The target is the ribonuclease VapC from Actinomycetes.

Target sequence: MSPATCDTSVLVPALLSWHQHHAAARAALAGGLTVLPGHVLLETYSVLTRLPAPHRISPSDARTALASLEARPLLLPPERHVHLIGQLARVGLGGGAVYDALVAATALEHEVELLTLDRRAVRAYEVVGAAFRVVQA

Starting minibinder sequence: KLYEKYKSAEELLEKQDEVYAKFVENGGKGNKDELKDIALALKEAADDGFDPFSNALYQQYEVAMTFVNQ

Co-folded model of the target and the binder:
């Protein structure tokens, strides 16, 4: 069975026991989570530290929560960034979708399946050619 | 566009804090419509690329909808 990783749409709810998608996210990750794209780690940190006040997680606690995953960060090699820009330009995909594409390209480079709850990202994932699966919420 | 009255994603998130504080203060009663309105503004802002980190805004929308749907 191929190893799997996830994007932020799975990781945030998986970390928040009160989140409406917590159960679906935890089920998607039941097979384990040993690797994560570096961008997903940073994006999750950003979300956790900006939650509304009684749920907002301190920078220190967000760091601890992410470290406790013990997931190895995956990076897109430097030379692949220019190639990725070329792919996106050819199909006219820009703006914030570039970060979806970075996540997908990182997963593809490391030959891992990308789990997502966010159908908005699917076009970027398809353009990159990553193996991905939309999780049922 | 619901987010157009805000100058930035930061202002929108500050409004979310204000709305959510009122929601909690009222025991989750009486301003669920306002919470839903800010949630939809977050989603629309994310969809339109109002901020370069649109996925983070989208996740804040999903958080808000957790409380709307309770």
């Amino acid at each position: 069975m191929s190893p799997a990783t996830c994007d932020t749409s799975v990781l945030v709810p998986a970390l928040l026991s009160w989140h409406q998608h917590h159960a679906a996210a935890r089920a998607a990750l039941a097979g384990g989570l040993t690797v994560l794209p570096g961008h997903v780690l940073l994006e999750t940190y950003s979300v956790l530290t900006r939650l509304p006040a009684p749920h907002r997680i301190s920078p220190s606690d967000a760091r601890t929560a992410l470290a406790s995953l013990e997931a190895r960060p995956l990076l897109l090699p430097p030379e692949r960034h220019v190639h990725l820009i070329g792919q996106l330009a050819r199909v006219g995909l820009g703006g914030g979708a570039v970060y979806d594409a970075l996540v997908a390209a990182t997963a593809l480079e490391h030959e891992v399946e990308l789990l997502t709850l966010d159908r908005r990202a699917v076009r970027a994932y398809e353009v990159v050619g990553a193996a991905f699966r939309v999780v049922q919420a | 566009k619901l987010y157009e009255k805000y100058k930035s994603a930061e202002e929108l998130l500050e409004k979310q804090d204000e709305v959510y504080a009122k929601f909690v203060e009222n025991g989750g009663k009486g301003n669920k419509d306002e919470l839903k309105d800010i949630a939809l503004a977050l989603k629309e802002a994310a969809d339109d690329g109002f901020d370069p980190f649109s996925n983070a805004l989208y996740q804040q929308y999903e958080v808000a909808m957790t409380f709307v749907n309770q």

Every structure and outcome here reflects a computational prediction of the interface, not a laboratory measurement.

## Trial 1: Q60I

Q60I, in the binder's third helix, is predicted to weaken binding. The glutamine hydrogen-bonds to the backbone of target V47 and R50, which isoleucine's side chain cannot do. The variant cannot be placed reliably on the target, so the cause is uncertain. The starting design remains the incumbent, the best design so far and the basis for the next edit.

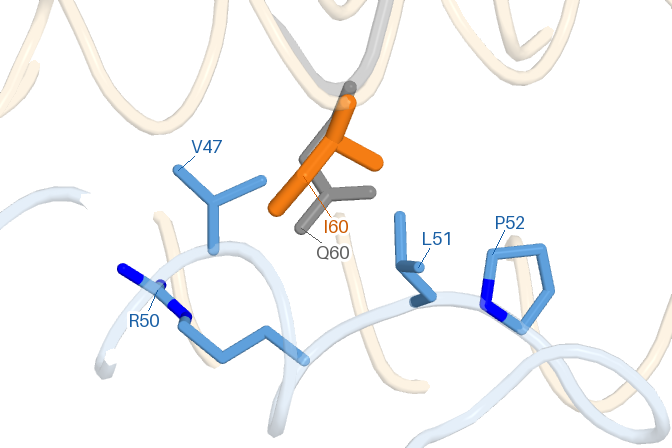
Q60I beside target V47, R50, L51 and P52, with the old side chain gray, the new one orange and target residues blue. Each close-up shows one of several predicted models, with close polar atoms joined by dashes; the text goes by what most predictions agree on, which may be fewer bonds.

## Trial 2: Q16R and Q60L

With Q16R in the first helix and Q60L in the third, the design is expected to be a stronger binder. Binder R16 keeps the glutamine's contact with target P52 and adds a hydrogen bond to the backbone of R50, despite lying near the target's positive R56. Binder L60 trades backbone hydrogen bonds for packing against target V47, R50 and L51. Leucine may fit this helical site better than β-branched isoleucine, though this trial cannot apportion credit. Both edits carry forward.

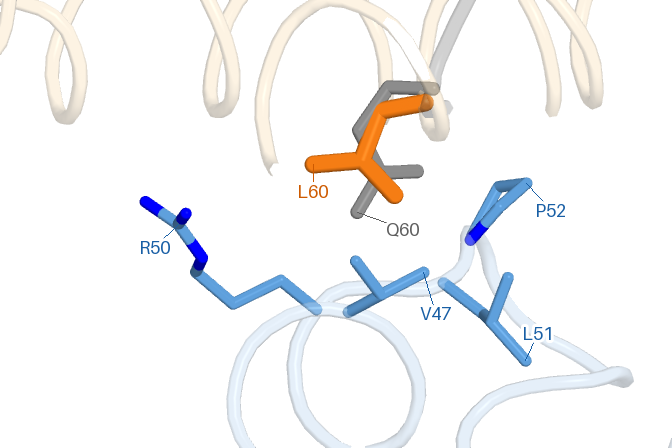
Q60L with target V47, R50, L51 and P52.

## Trial 3: F53N and L57K

The pair F53N, in the loop before the third helix, and L57K, within that helix, is strongly disfavored by the calculation. In the incumbent, F53 has no consistent target contact and L57 only grazes target R50. The variant has no dependable pose. Replacing hydrophobic residues with polar ones might disturb the binder's own packing, but the contacts offer no explanation.

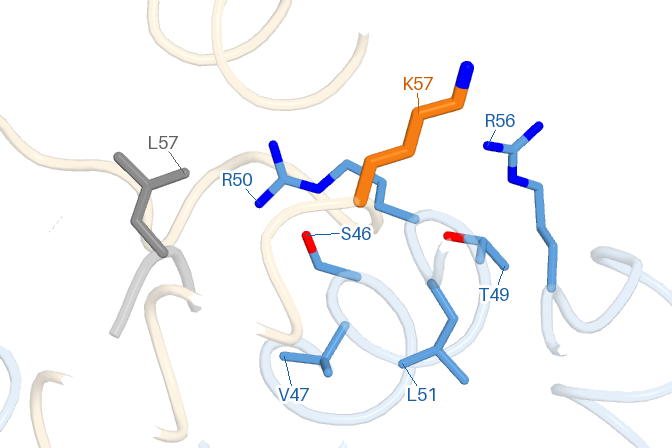
L57K, laid onto the earlier design's pose, near target S46, V47, T49, R50, L51 and R56.

## Trial 4: L13Y

After L13Y in the first helix, predicted binding is weaker. Tyrosine rests against target R50, which leucine hardly reaches, and binder E10 gains a salt bridge to that arginine. However, R50 also ends up close to binder R16. Repulsion between them may outweigh the added contacts.

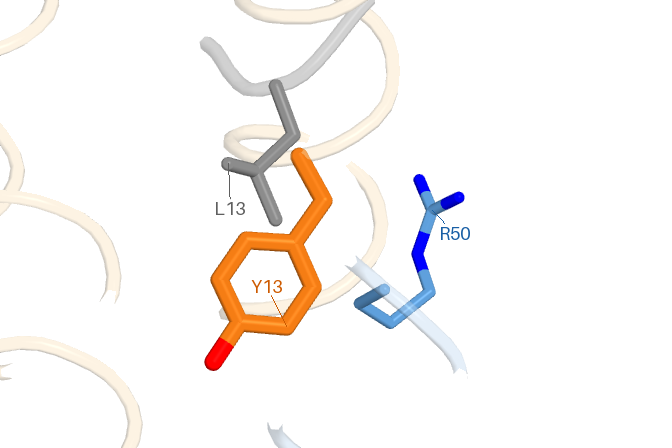
L13Y beside target R50.

## Trial 5: A56E

A56E, in the third helix, is predicted to strengthen binding. Alanine scarcely reaches target E43, S46, V47 and R50. Glutamate packs against E43 and V47, hydrogen-bonds to S46 and forms a salt bridge with R50. These gains apparently repay the cost of bringing a negative charge near E43, and the edit joins the incumbent.

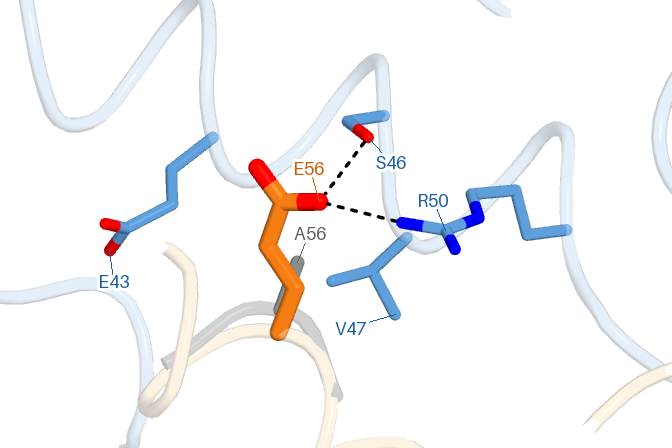
A56E among target E43, S46, V47 and R50.

## Trial 6: T66M

T66M, near the end of the third helix, gives what is expected to be a much weaker binder. Methionine still lies against the target loop of W18, H19 and Q20, but lacks threonine's hydrogen bond to the Q20 backbone. The backbone hydrogen bond from binder E62 to Q20 also disappears. The small hydroxyl-bearing side chain probably helps align the helix with this loop.

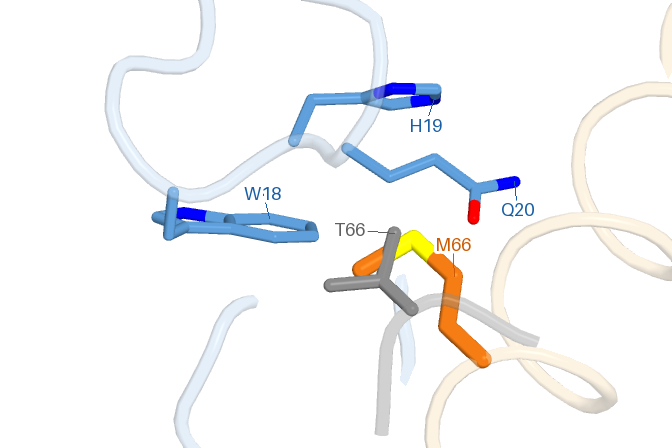
T66M against target W18, H19 and Q20.

## Trial 7: R16M and L60Q

Together, R16M and L60Q make predicted binding much weaker. Binder M16 loses arginine's hydrogen bond to the backbone of target R50 and only brushes P52. Binder Q60 bonds to that backbone but gives up leucine's packing against target R50 and L51. Either loss could be responsible.

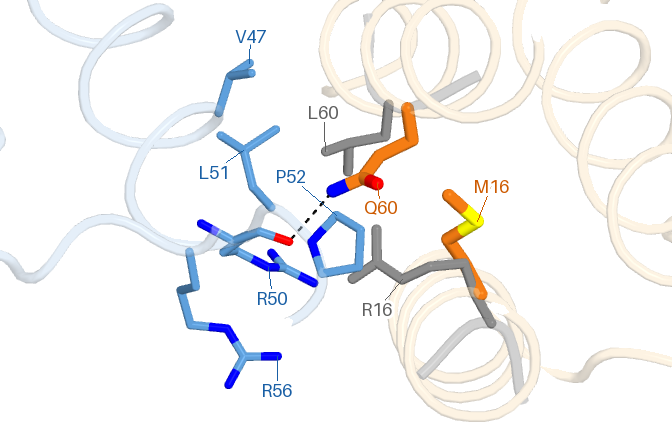
L60Q and R16M with target V47, R50, L51, P52 and R56.

## Trial 8: N55Y

The edit N55Y, early in the third helix, is heavily disfavored by the calculation. Asparagine hydrogen-bonds to target D100 and R120, whereas tyrosine lies against target E43 instead. A compact amide can both donate and accept hydrogen bonds, which likely suits these oppositely charged partners better than a bulky ring does.

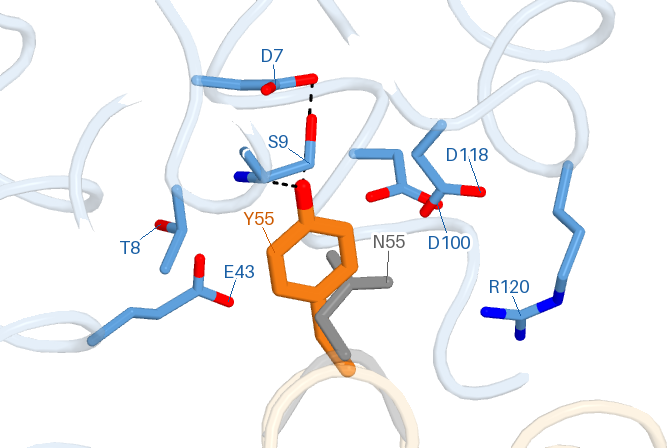
N55Y amid target residues including E43, D100, D118 and R120.

## Trial 9: F53V

The loop edit F53V is predicted to weaken binding greatly. In the present incumbent, F53 packs against target Y99. Valine loses that contact and merely skims target R50, suggesting that the position needs the reach and broad face of an aromatic ring.

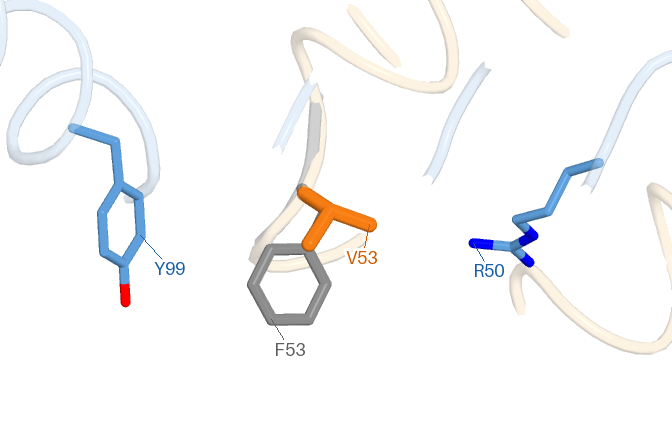
F53V with target R50 and Y99.

## Trial 10: R16M and Y58F

Combining R16M with Y58F, in the third helix, yields weaker predicted binding. Binder F58 sits against target D118 and R120 as tyrosine does. Binder M16 retains contact with target P52 but loses the hydrogen bond to the R50 backbone. That bond is a plausible cause, although a role for the tyrosine hydroxyl cannot be excluded.

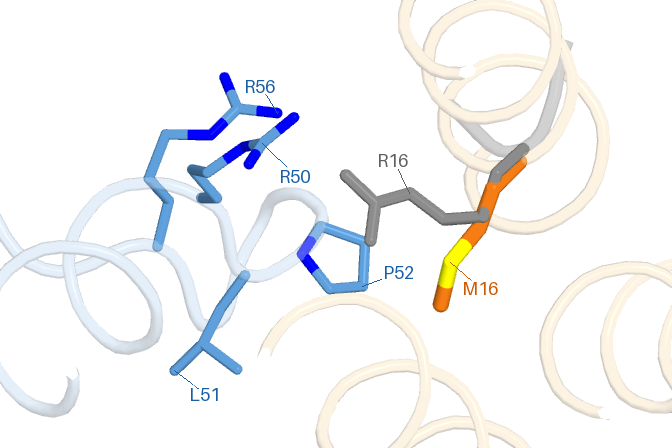
R16M near target R50, L51, P52 and R56.

## Trial 11: L60Q

With L60Q alone, which restores the starting residue, the design is expected to be a far weaker binder. A hydrogen bond to the backbone of target V47 replaces packing against R50 and L51. This isolates leucine's contribution and suggests that well-fitted nonpolar contact is worth more here than a bond from an amide that must shed water to make it.

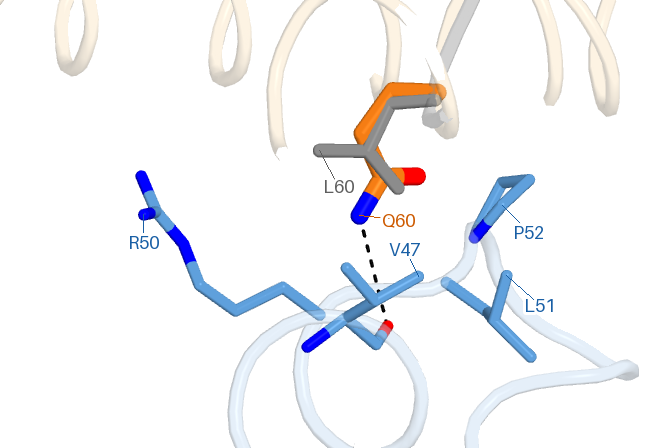
L60Q beside target V47, R50, L51 and P52.

## Trial 12: Y20F

Y20F, in the first helix, is favored by the calculation and carries forward. Phenylalanine preserves the ring's packing against target P52, A53 and H55 while dropping tyrosine's hydrogen bond to H55. No new contact accounts for the gain. Perhaps partly burying the hydroxyl costs more than its bond returns.

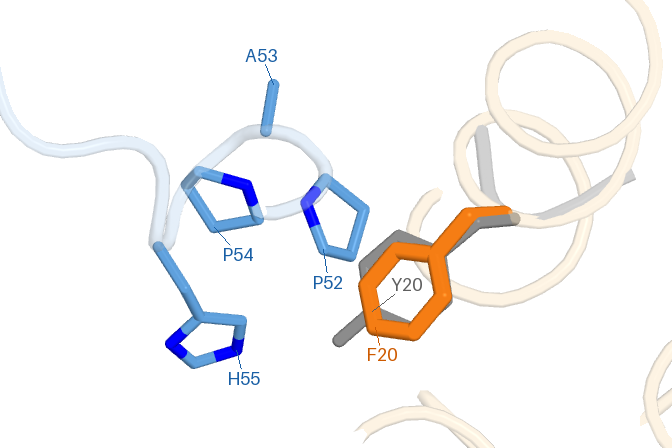
Y20F against target P52, A53, P54 and H55.

## Trial 13: M65Q and N69L

M65Q and N69L, both near the binder's C terminus, leave predicted binding about the same. Binder residue 65 has only glancing contact with target Q20 in either form, while L69 gives up asparagine's hydrogen bond to it. That bond seems dispensable, unless the edits offset each other. Neither is kept.

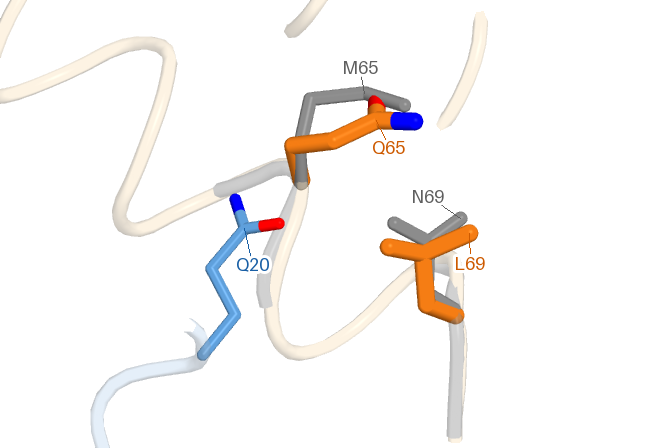
N69L and M65Q near target Q20.

## Trial 14: S54W and Q59L

S54W and Q59L, both in the third helix, are predicted to weaken binding sharply. Tryptophan makes more contact than serine, lying against target G96, A97 and R120 and hydrogen-bonding to the G96 backbone. Leucine meets target T8, S9 and V47 just as glutamine does. Farther off, binder E62 loses a hydrogen bond to target Q20. The local contacts do not explain the decline. The large ring might shift the helix, or leucine might suit the hydroxyls of T8 and S9 poorly.

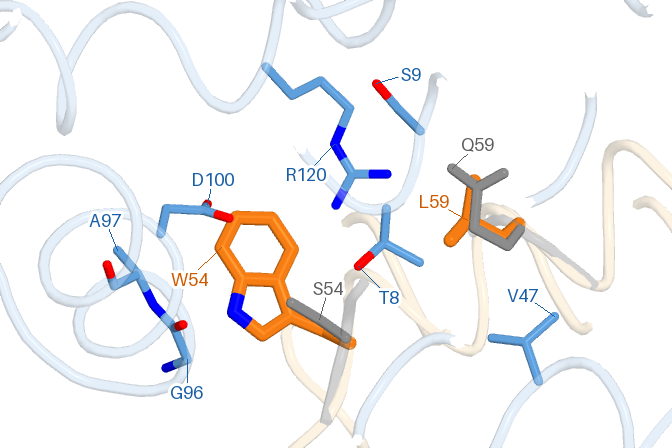
Q59L and S54W with target residues including T8, S9, V47, G96, A97 and R120.

## Trial 15: F20Q

When the binder takes F20Q, predicted binding is much weaker. Glutamine keeps contact with target P52 but loses A53 and H55. A flat, nonpolar ring probably covers this target loop in a way that a flexible amide side chain cannot.

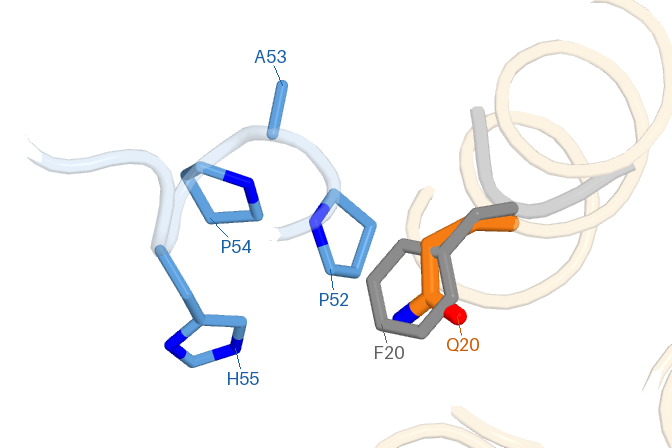
F20Q beside target P52, A53, P54 and H55.

## Trial 16: E56Q and F67M

The third-helix pair E56Q and F67M is strongly disfavored by the calculation. Binder Q56 avoids the like-charge approach to target E43 and still bonds to S46, but its link to R50 is a hydrogen bond rather than a salt bridge. Binder M67 retains target H55 and loses W18, while binder F20 loses target A53 and H55. Both charge pairing and aromatic packing may matter, and the trial does not separate them.

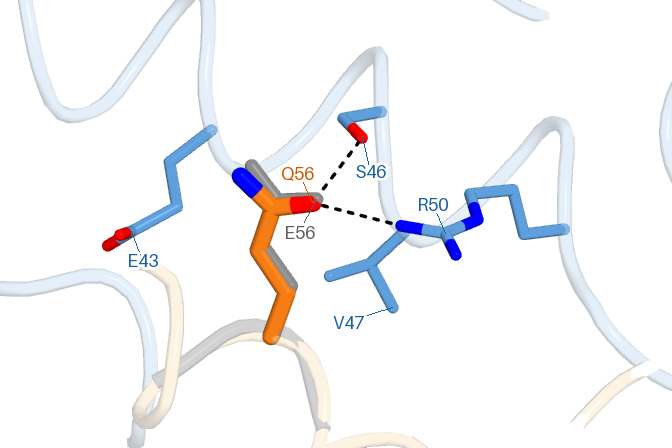
E56Q among target E43, S46, V47 and R50.

## Trial 17: L60P

The L60P variant is expected to be a much weaker binder. Leucine's packing against target R50 and L51 gives way to a complex that cannot be modelled with confidence. Proline lacks the backbone NH needed for helical hydrogen bonding, so it probably distorts the helix that carries most of the interface.

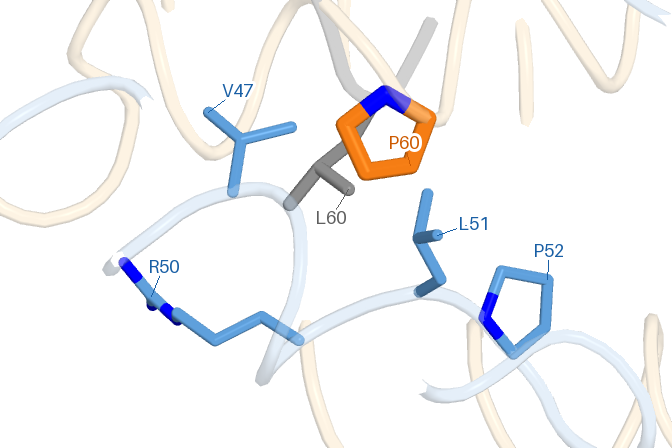
L60P, laid onto the earlier design's pose, with target V47, R50, L51 and P52.

## Trial 18: M65S

M65S is predicted to weaken binding substantially. Methionine makes only marginal contact with target Q20, yet the serine variant has no reliable placement, so direct contacts do not explain the result. Since glutamine is tolerated here alongside N69L, a longer, helix-favoring side chain may support the binder's own structure.

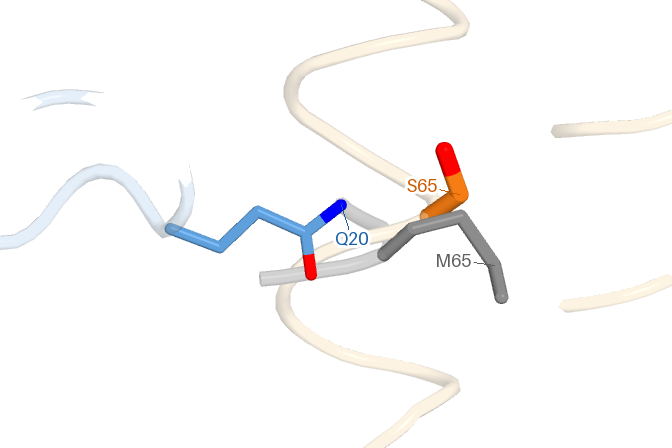
M65S near target Q20.

## Trial 19: R16I and F20E

With R16I and F20E in the first helix, predicted binding is far weaker. Isoleucine makes no lasting target contact, forfeiting arginine's interactions with the R50 backbone and P52. Glutamate reaches target P52 but lacks the ring's packing against A53 and H55. New contacts from binder D17 and V24 to the same loop apparently fail to compensate, and either edit could drive the decline.

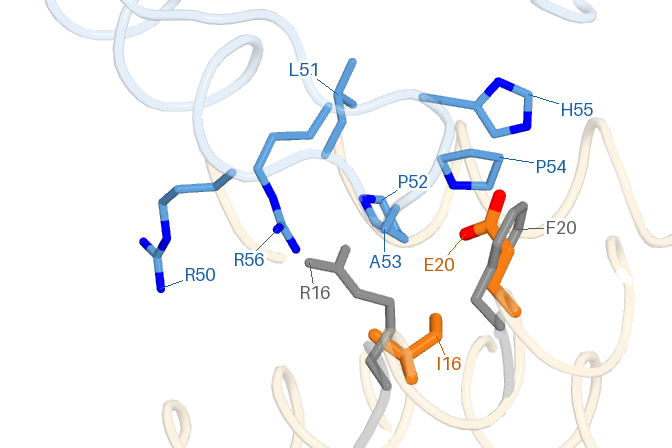
F20E and R16I along target residues R50 through R56.

## The resulting design

The best design overall is the incumbent from trial 12, carrying Q16R, Y20F, A56E and Q60L. It is expected to be a much stronger binder than the starting design, and its interface is modelled with confidence.

Final sequence: KLYEKYKSAEELLEKRDEVFAKFVENGGKGNKDELKDIALALKEAADDGFDPFSNELYQLYEVAMTFVNQ

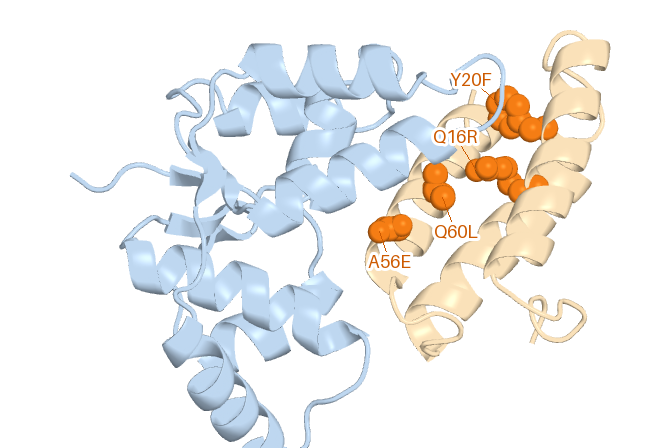
The whole final complex, with the target pale blue, the binder pale orange and side chains that differ from the start as orange spheres.

## What this target wants from a binder

The predictions favor a binder that surrounds the target segment from E43 to R56. On the binder, that means leucine at 60 against target R50 and L51, glutamate at 56 to engage S46 and R50, and an aromatic ring at 20, preferably phenylalanine, over P52, A53 and H55. Arginine at 16 appears useful for reaching the R50 backbone, although it is never tested alone.

Beyond this patch, the calculation prefers phenylalanine at binder position 53 against target Y99, a small amide at 55 for target D100 and R120, and threonine at 66 for the backbone of target Q20. The modelled interface also includes salt bridges from binder D17 and D47 to target R56 and R120, respectively, hydrogen bonds from binder E62, and packing by binder Y58, Q59, V63 and F67. No trial isolates their contributions.

The predictions disfavor glutamine, isoleucine or proline at binder position 60, loss of the ring at 20 or 53, bulkier replacements that sacrifice hydrogen bonds at 55 or 66, tyrosine at 13 and serine at 65. They favor matching each side chain to its surroundings over simply adding contacts: hydrogen bonding at 55, 56 and 66, and nonpolar packing at 20 and 60.